# Side-chain changes in a minibinder against a DUF1883 protein

The minibinder covers a surface of the DUF1883 domain-containing protein from an unclassified Lysinibacillus that is formed mainly by strands near the two ends of the target sequence. This surface offers backbone groups for strand pairing and a mixture of hydrophobic and basic side chains. All structures and effects on binding described here come from computation, not experiment.

Target sequence: MQFLHKRMFLREGQRVRVTLNRPANVKFMSDSNFSNYRNGRKHSYFYGQVINNTVIIPASSTGMWNITIDLGLAGGSIRHSIEII

Starting binder, 65 residues: SAADRYTYEVTFPADPDEPLRVRAFDADGRPVAVEARREENRPNFVRLPDGVYVPNDGYRLRPLR

Folding the sequences together gives this model.
């Protein structure tokens, strides 16, 4: 399954605004869970299917975080932005 | 990073072995010229007018189940 990925440093309490032009699966995860995700293993993450055009993601701890966006097996096109606010 | 100031439109090809197609838009919503490049070990690189790259880290590693 194809996906988009952005890795970023966040401090606890910082928020990330993800803007989408269509529903998509958005996941927010640690480095170790992202390694499992990209290798097809079981992994933990926050969020999932996002049907609104904006989701606000608070960082629960300081460190490196991974955001993935996928459209499942259907594919297609998506407009997005990822911004720390 | 300068890359964060753009909005990206990404098209996932029907053939997952093909590179992603990317368009970019500035803060005013205007399309910007992009140059998609494939470089060794970093496929689907996108070069923006100001030289910023947008690598595709997760493409083609392993399918999710």

In the starting model, binder Y8, V10 and F12 form backbone hydrogen bonds with target H80, I78 and G76, respectively. Salt bridges join binder D4 to target K6 and binder E9 to target R79. Each variant is made from, and compared with, the best design so far, called the reference. Mutations always refer to the binder.

## D57N

D57N weakens predicted binding. In the reference, this loop aspartate rests against target H5. Asparagine keeps its size and removes its charge, but the variant cannot be placed reliably on the target, so the cause remains open.

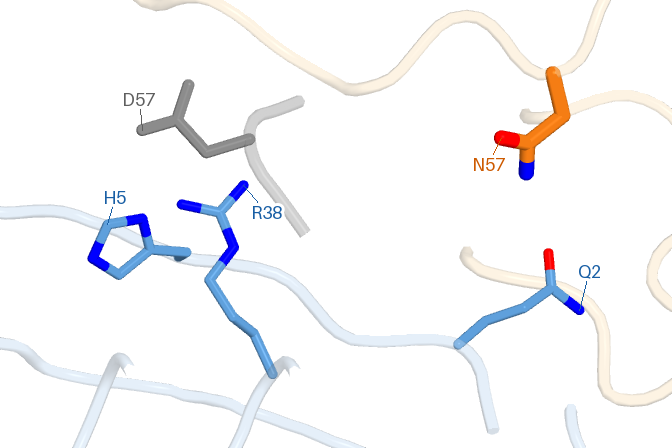
D57N overlaid on the reference pose, with the old side chain gray, the new one orange and target Q2, H5 and R38 blue. Here and below, any dashes link polar atoms that lie close in one sampled model; the text counts only contacts that most of the models share.

## D4E

Predicted affinity decreases with D4E. The loop aspartate forms a salt bridge with target K6, and glutamate carries the same charge one methylene farther out. No dependable pose emerges, but the result suggests that negative charge alone does not satisfy this position.

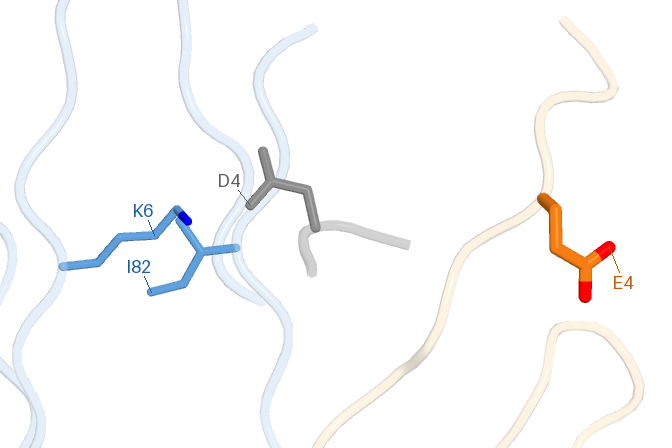
D4E overlaid on the reference pose, beside target K6 and I82.

## E18L

With E18L, predicted binding is weaker. The loop glutamate only grazes target Q2, and the leucine variant has no reliable placement. So marginal a contact does not explain the loss.

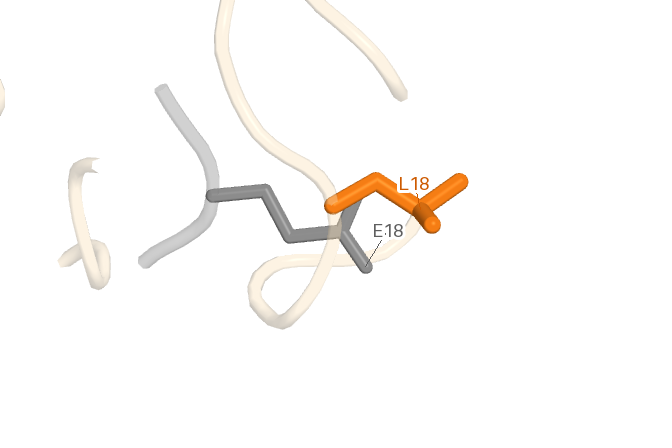
E18L, with no target residue near enough to be drawn.

## V10A, F25W and L61G

Together, V10A, F25W and L61G lower predicted affinity. In the reference, binder V10 lies against target L4, binder F25 against target R79, and binder L61 against target R38. Alanine and glycine remove packing surface, while tryptophan adds bulk. The new pose is uncertain, and the effects cannot be separated.

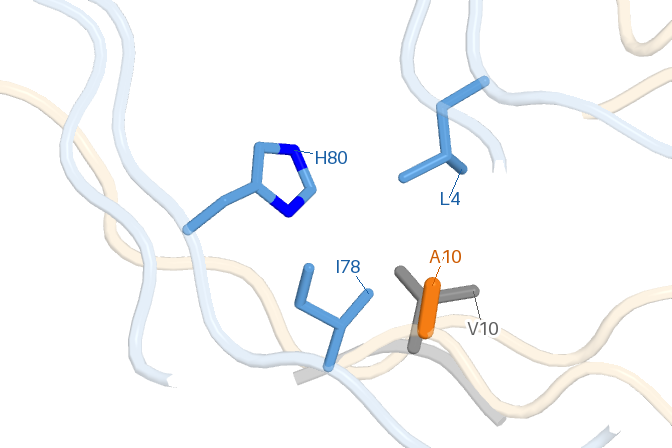
V10A with target L4, I78 and H80.

## D4N, Y6F and T7N

The variant carrying D4N, Y6F and T7N is predicted to bind more weakly. D4N removes the charge that pairs with target K6. Binder Y6 only brushes target S81, as binder T7 does target R79, H80 and S81. The complex is poorly defined, and no single mutation can be blamed.

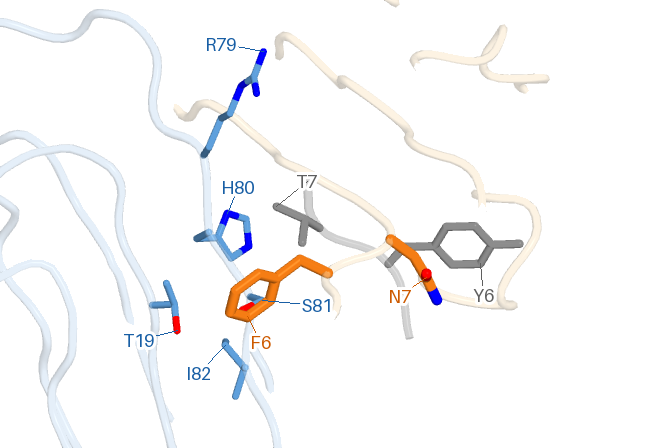
Y6F and T7N overlaid on the reference pose, near target T19, R79, H80, S81 and I82.

## F25L

F25L decreases predicted affinity. From the binder's second strand, the phenylalanine lies against target R79. A flat ring of this size may suit the arginine better than branched leucine does, although no trustworthy pose is available to check this.

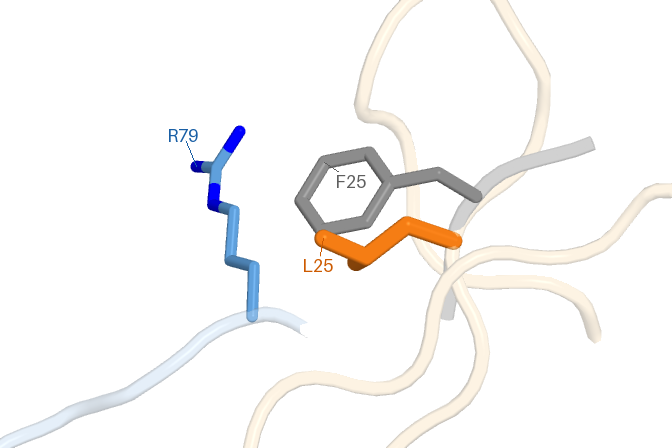
F25L beside target R79.

## R62L

Predicted binding weakens with R62L. This loop arginine has no persistent target contact, and the variant's placement is unresolved, so the contacts offer no explanation.

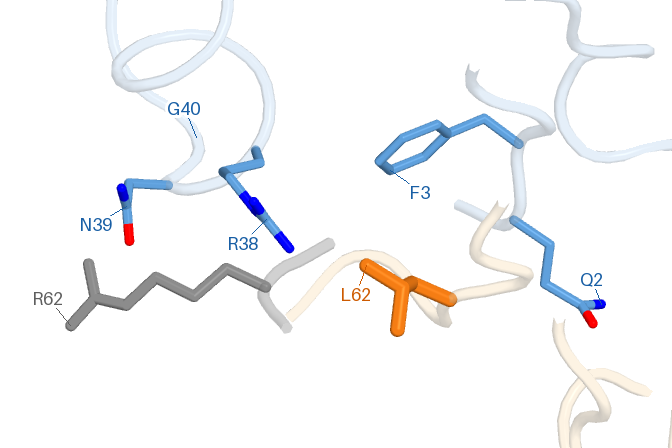
R62L overlaid on the reference pose, with target Q2, F3, R38, N39 and G40.

## V10L

V10L lowers predicted affinity. The valine sits in the paired first strand, its backbone bonded to target I78 and its side chain against target L4. The variant has no settled pose; plausibly, leucine loses the fit and strand preference of the compact, β-branched valine.

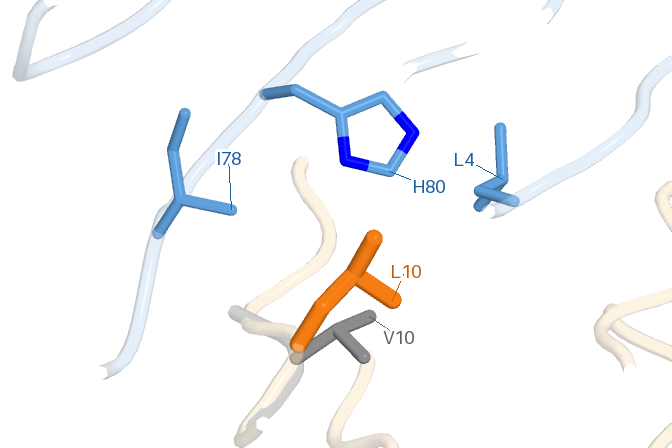
V10L among target L4, I78 and H80.

## V10F

V10F gives weaker predicted binding. Phenylalanine offers target L4 more hydrophobic surface than valine, yet yields no reliable complex. Taken with V10L, this suggests that shape matters more here than added bulk.

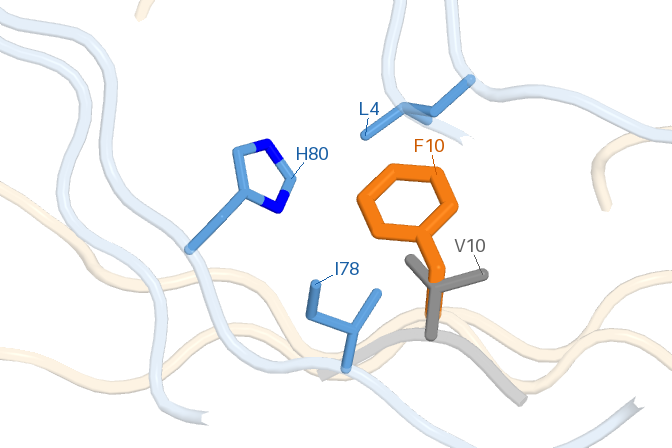
V10F among target L4, I78 and H80.

## D4S

Predicted affinity falls with D4S. Neutral serine cannot keep the salt bridge to target K6, and the modelled placement is uncertain. The mutation may remove an interaction without supplying a replacement.

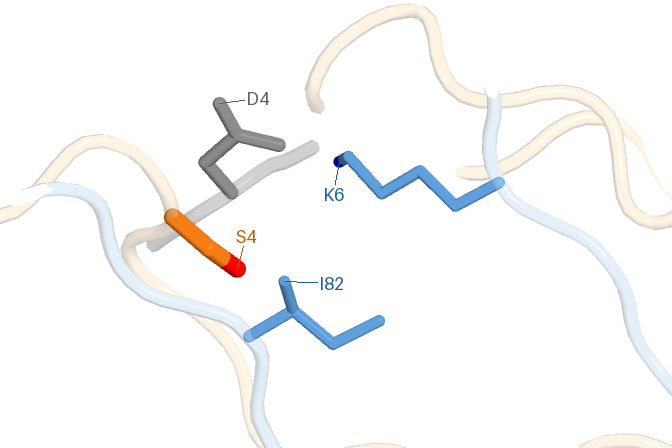
D4S near target K6 and I82.

## F12Y, R62Q and L64F

Combining F12Y, R62Q and L64F makes predicted binding far weaker. Binder F12 nestles among target Q2, F3, L4 and L71, whereas binder R62 and L64 make no lasting contact. A hydroxyl may be costly in that largely nonpolar site, but the pose is unresolved and F12Y is not tested alone.

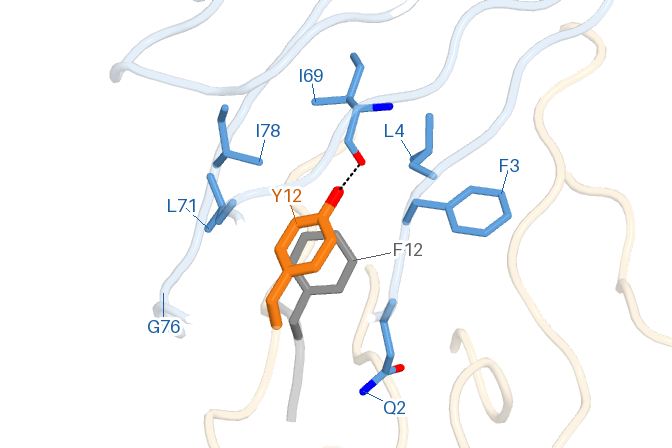
F12Y with target Q2, F3, L4, I69, L71, G76 and I78.

## P63M

P63M reduces predicted affinity, leaving the starting design as the reference. The loop proline has no stable target contact, and the variant cannot be positioned with confidence. Methionine may loosen the loop, but the contacts do not account for the result.

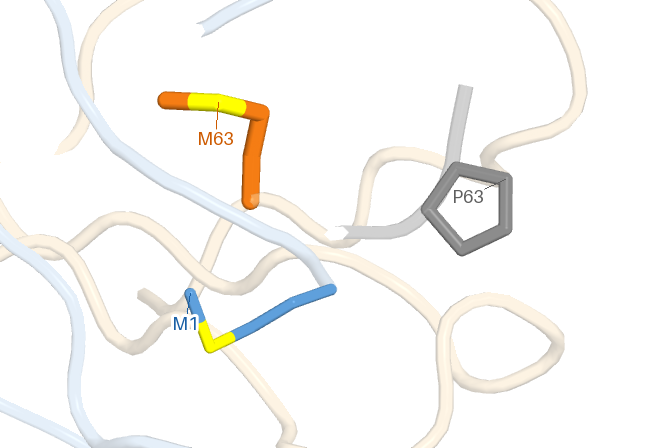
P63M overlaid on the reference pose, near target M1.

## D4T, F45Y and P55N

With D4T, F45Y and P55N, predicted binding is far stronger, and this variant becomes the reference. The pose shifts. Binder T4 gives up the salt bridge to target K6 and instead rests against target I82, hydrogen-bonding to its backbone. Nearby, binder S1 gains backbone pairing with target I84, and binder A3 both pairs with and leans on target I82.

In the fourth strand, binder P55 has no steady contact, whereas N55 pairs backbones with target F3, lies against that residue and hydrogen-bonds to the backbone of target M1. Proline lacks a backbone NH, so replacing it plausibly opens this strand to pairing. In the third strand, binder position 45 goes from no steady contact to a light touch on target R38. The added backbone bonds probably outweigh the lost salt bridge, but credit belongs to the mutations as a set.

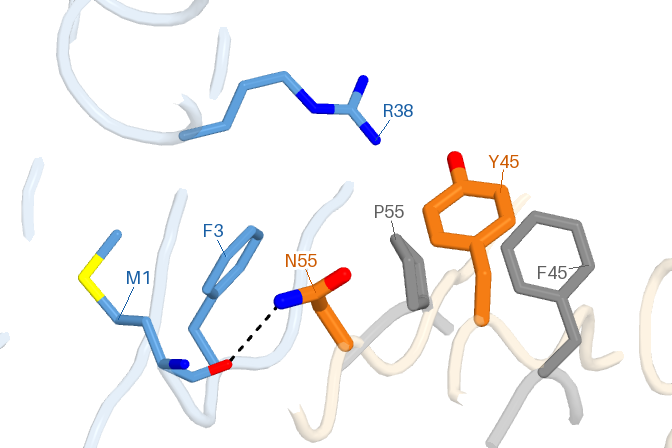
P55N and F45Y with target M1, F3 and R38, the old binder overlaid on the new pose.

## D57P

D57P increases predicted affinity and is carried forward. In the shifted pose, the aspartate only skims target M1, whereas proline sits against target M1 and Q2. Its nonpolar ring suits methionine and may also steady the loop. Asparagine, tried in the earlier pose, offers neither property, which suggests that the gain involves more than removing charge.

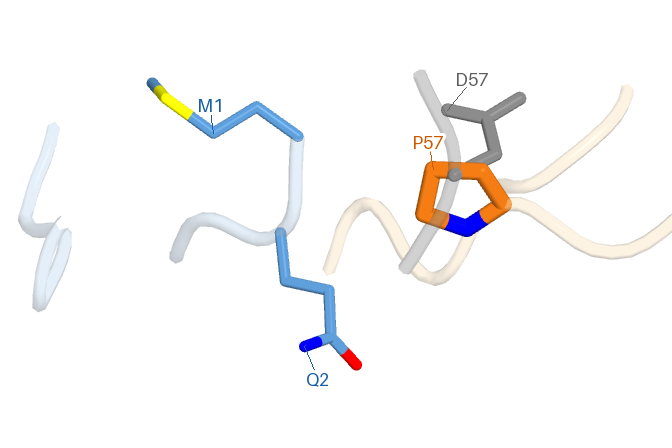
D57P beside target M1 and Q2.

## T7L, V10S and V52K

Predicted affinity decreases sharply with T7L, V10S and V52K, and none is retained. Binder positions 7 and 52 make only glancing contacts in the reference. In the variant, binder L7 lies against target H80, while binder K52 meets target K6 and I82. Binder S10 keeps the valine's contacts, and both S10 and K52 hydrogen-bond to target H80.

The pose shifts, bringing gains that include a salt bridge from binder R5 to target E83, but binder T4 loses its hydrogen bonds and packing with target I82. That loss, or the cost of polar groups beside hydrophobic residues, may outweigh the new contacts.

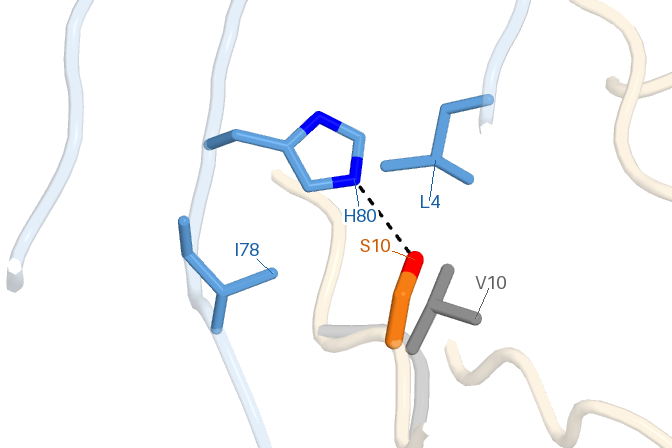
V10S with target L4, I78 and H80.

## A2V

A2V leaves predicted binding essentially unchanged and is not adopted. The alanine, in the binder's N-terminal loop, has no consistent contact, and valine only just reaches target I82 and E83, apparently too lightly to matter.

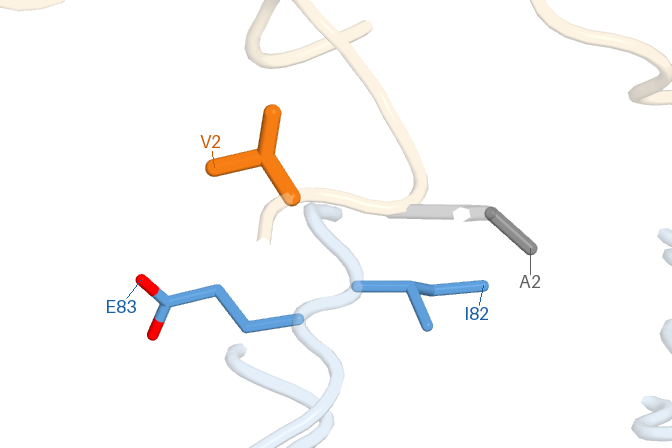
A2V near target I82 and E83, the old binder overlaid on the new pose.

## V52L

Predicted binding is stronger with V52L, which joins the reference. From the fourth strand, valine scarcely reaches target H5, K6 and H80, whereas leucine settles against target L4 and H80. Elsewhere, binder F12 regains packing with target L71, and binder Y45 loses it with target R38. The longer nonpolar side chain probably fills space that valine leaves open, without the charge that lysine brings.

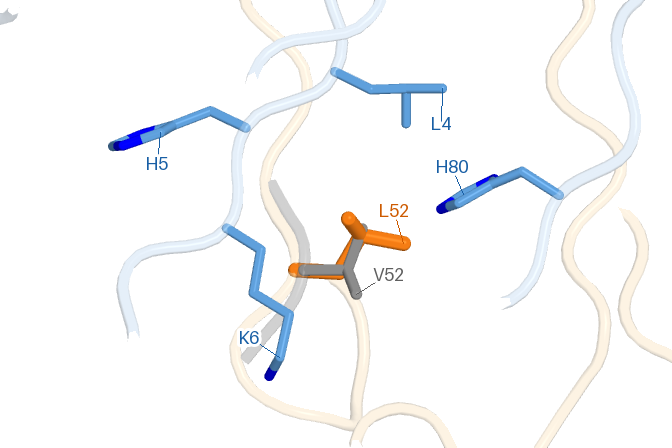
V52L among target L4, H5, K6 and H80.

## Y59F

Predicted affinity stays about the same with Y59F, so the reference keeps tyrosine. This loop residue goes from slight contact with target Q2 to closer packing against it, suggesting that neither the hydroxyl nor the closer approach is decisive.

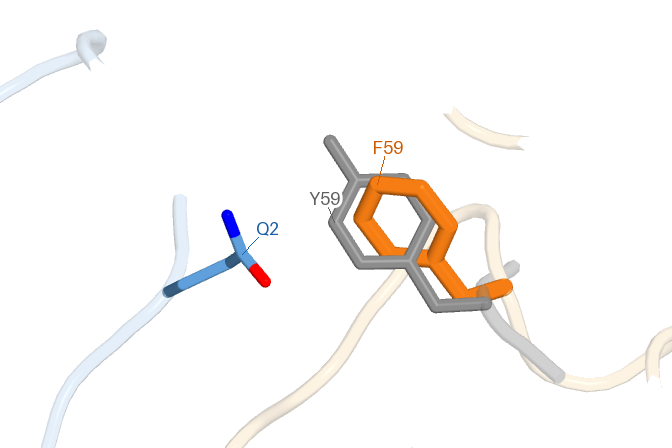
Y59F beside target Q2.

## D4T, F45Y, V52L, P55N and D57P together

The best design carries D4T, F45Y, V52L, P55N and D57P. Its predicted binding is far stronger than that of the starting design, and its interface is modelled with confidence.

Final sequence: SAATRYTYEVTFPADPDEPLRVRAFDADGRPVAVEARREENRPNYVRLPDGLYVNNPGYRLRPLR

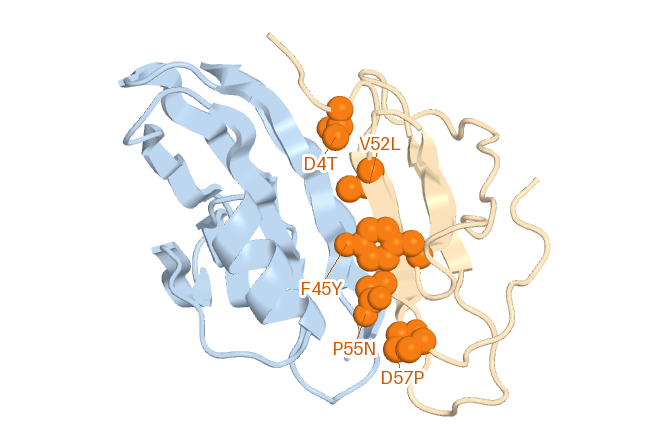
The final complex, with the target pale blue, the binder pale orange and side chains that differ from the start as orange spheres.

The predictions favor a binder that pairs backbones with both ends of the target sequence. Binder S1, A3, T4, Y8, V10 and F12 follow the target strand from I84 to G76, while binder Y53 and N55 pair with target H5 and F3. T4, Y45 and N55 are supported as a group, with Y45 lying against target F3 and H5 in the final model.

Around target L4, the favored binder side chains are nonpolar and closely sized: valine at 10, phenylalanine at 12 and leucine at 52. Proline at binder position 57 suits target M1. Binder E9 keeps its salt bridge to target R79, although it is never varied, and phenylalanine is preferred to leucine at binder position 25 in the starting pose.

The predictions argue against enlarging binder V10 or replacing D4 without compensating contacts. More tentatively, since the evidence comes from combined mutations, they disfavor polar groups at binder positions 10, 12 and 52.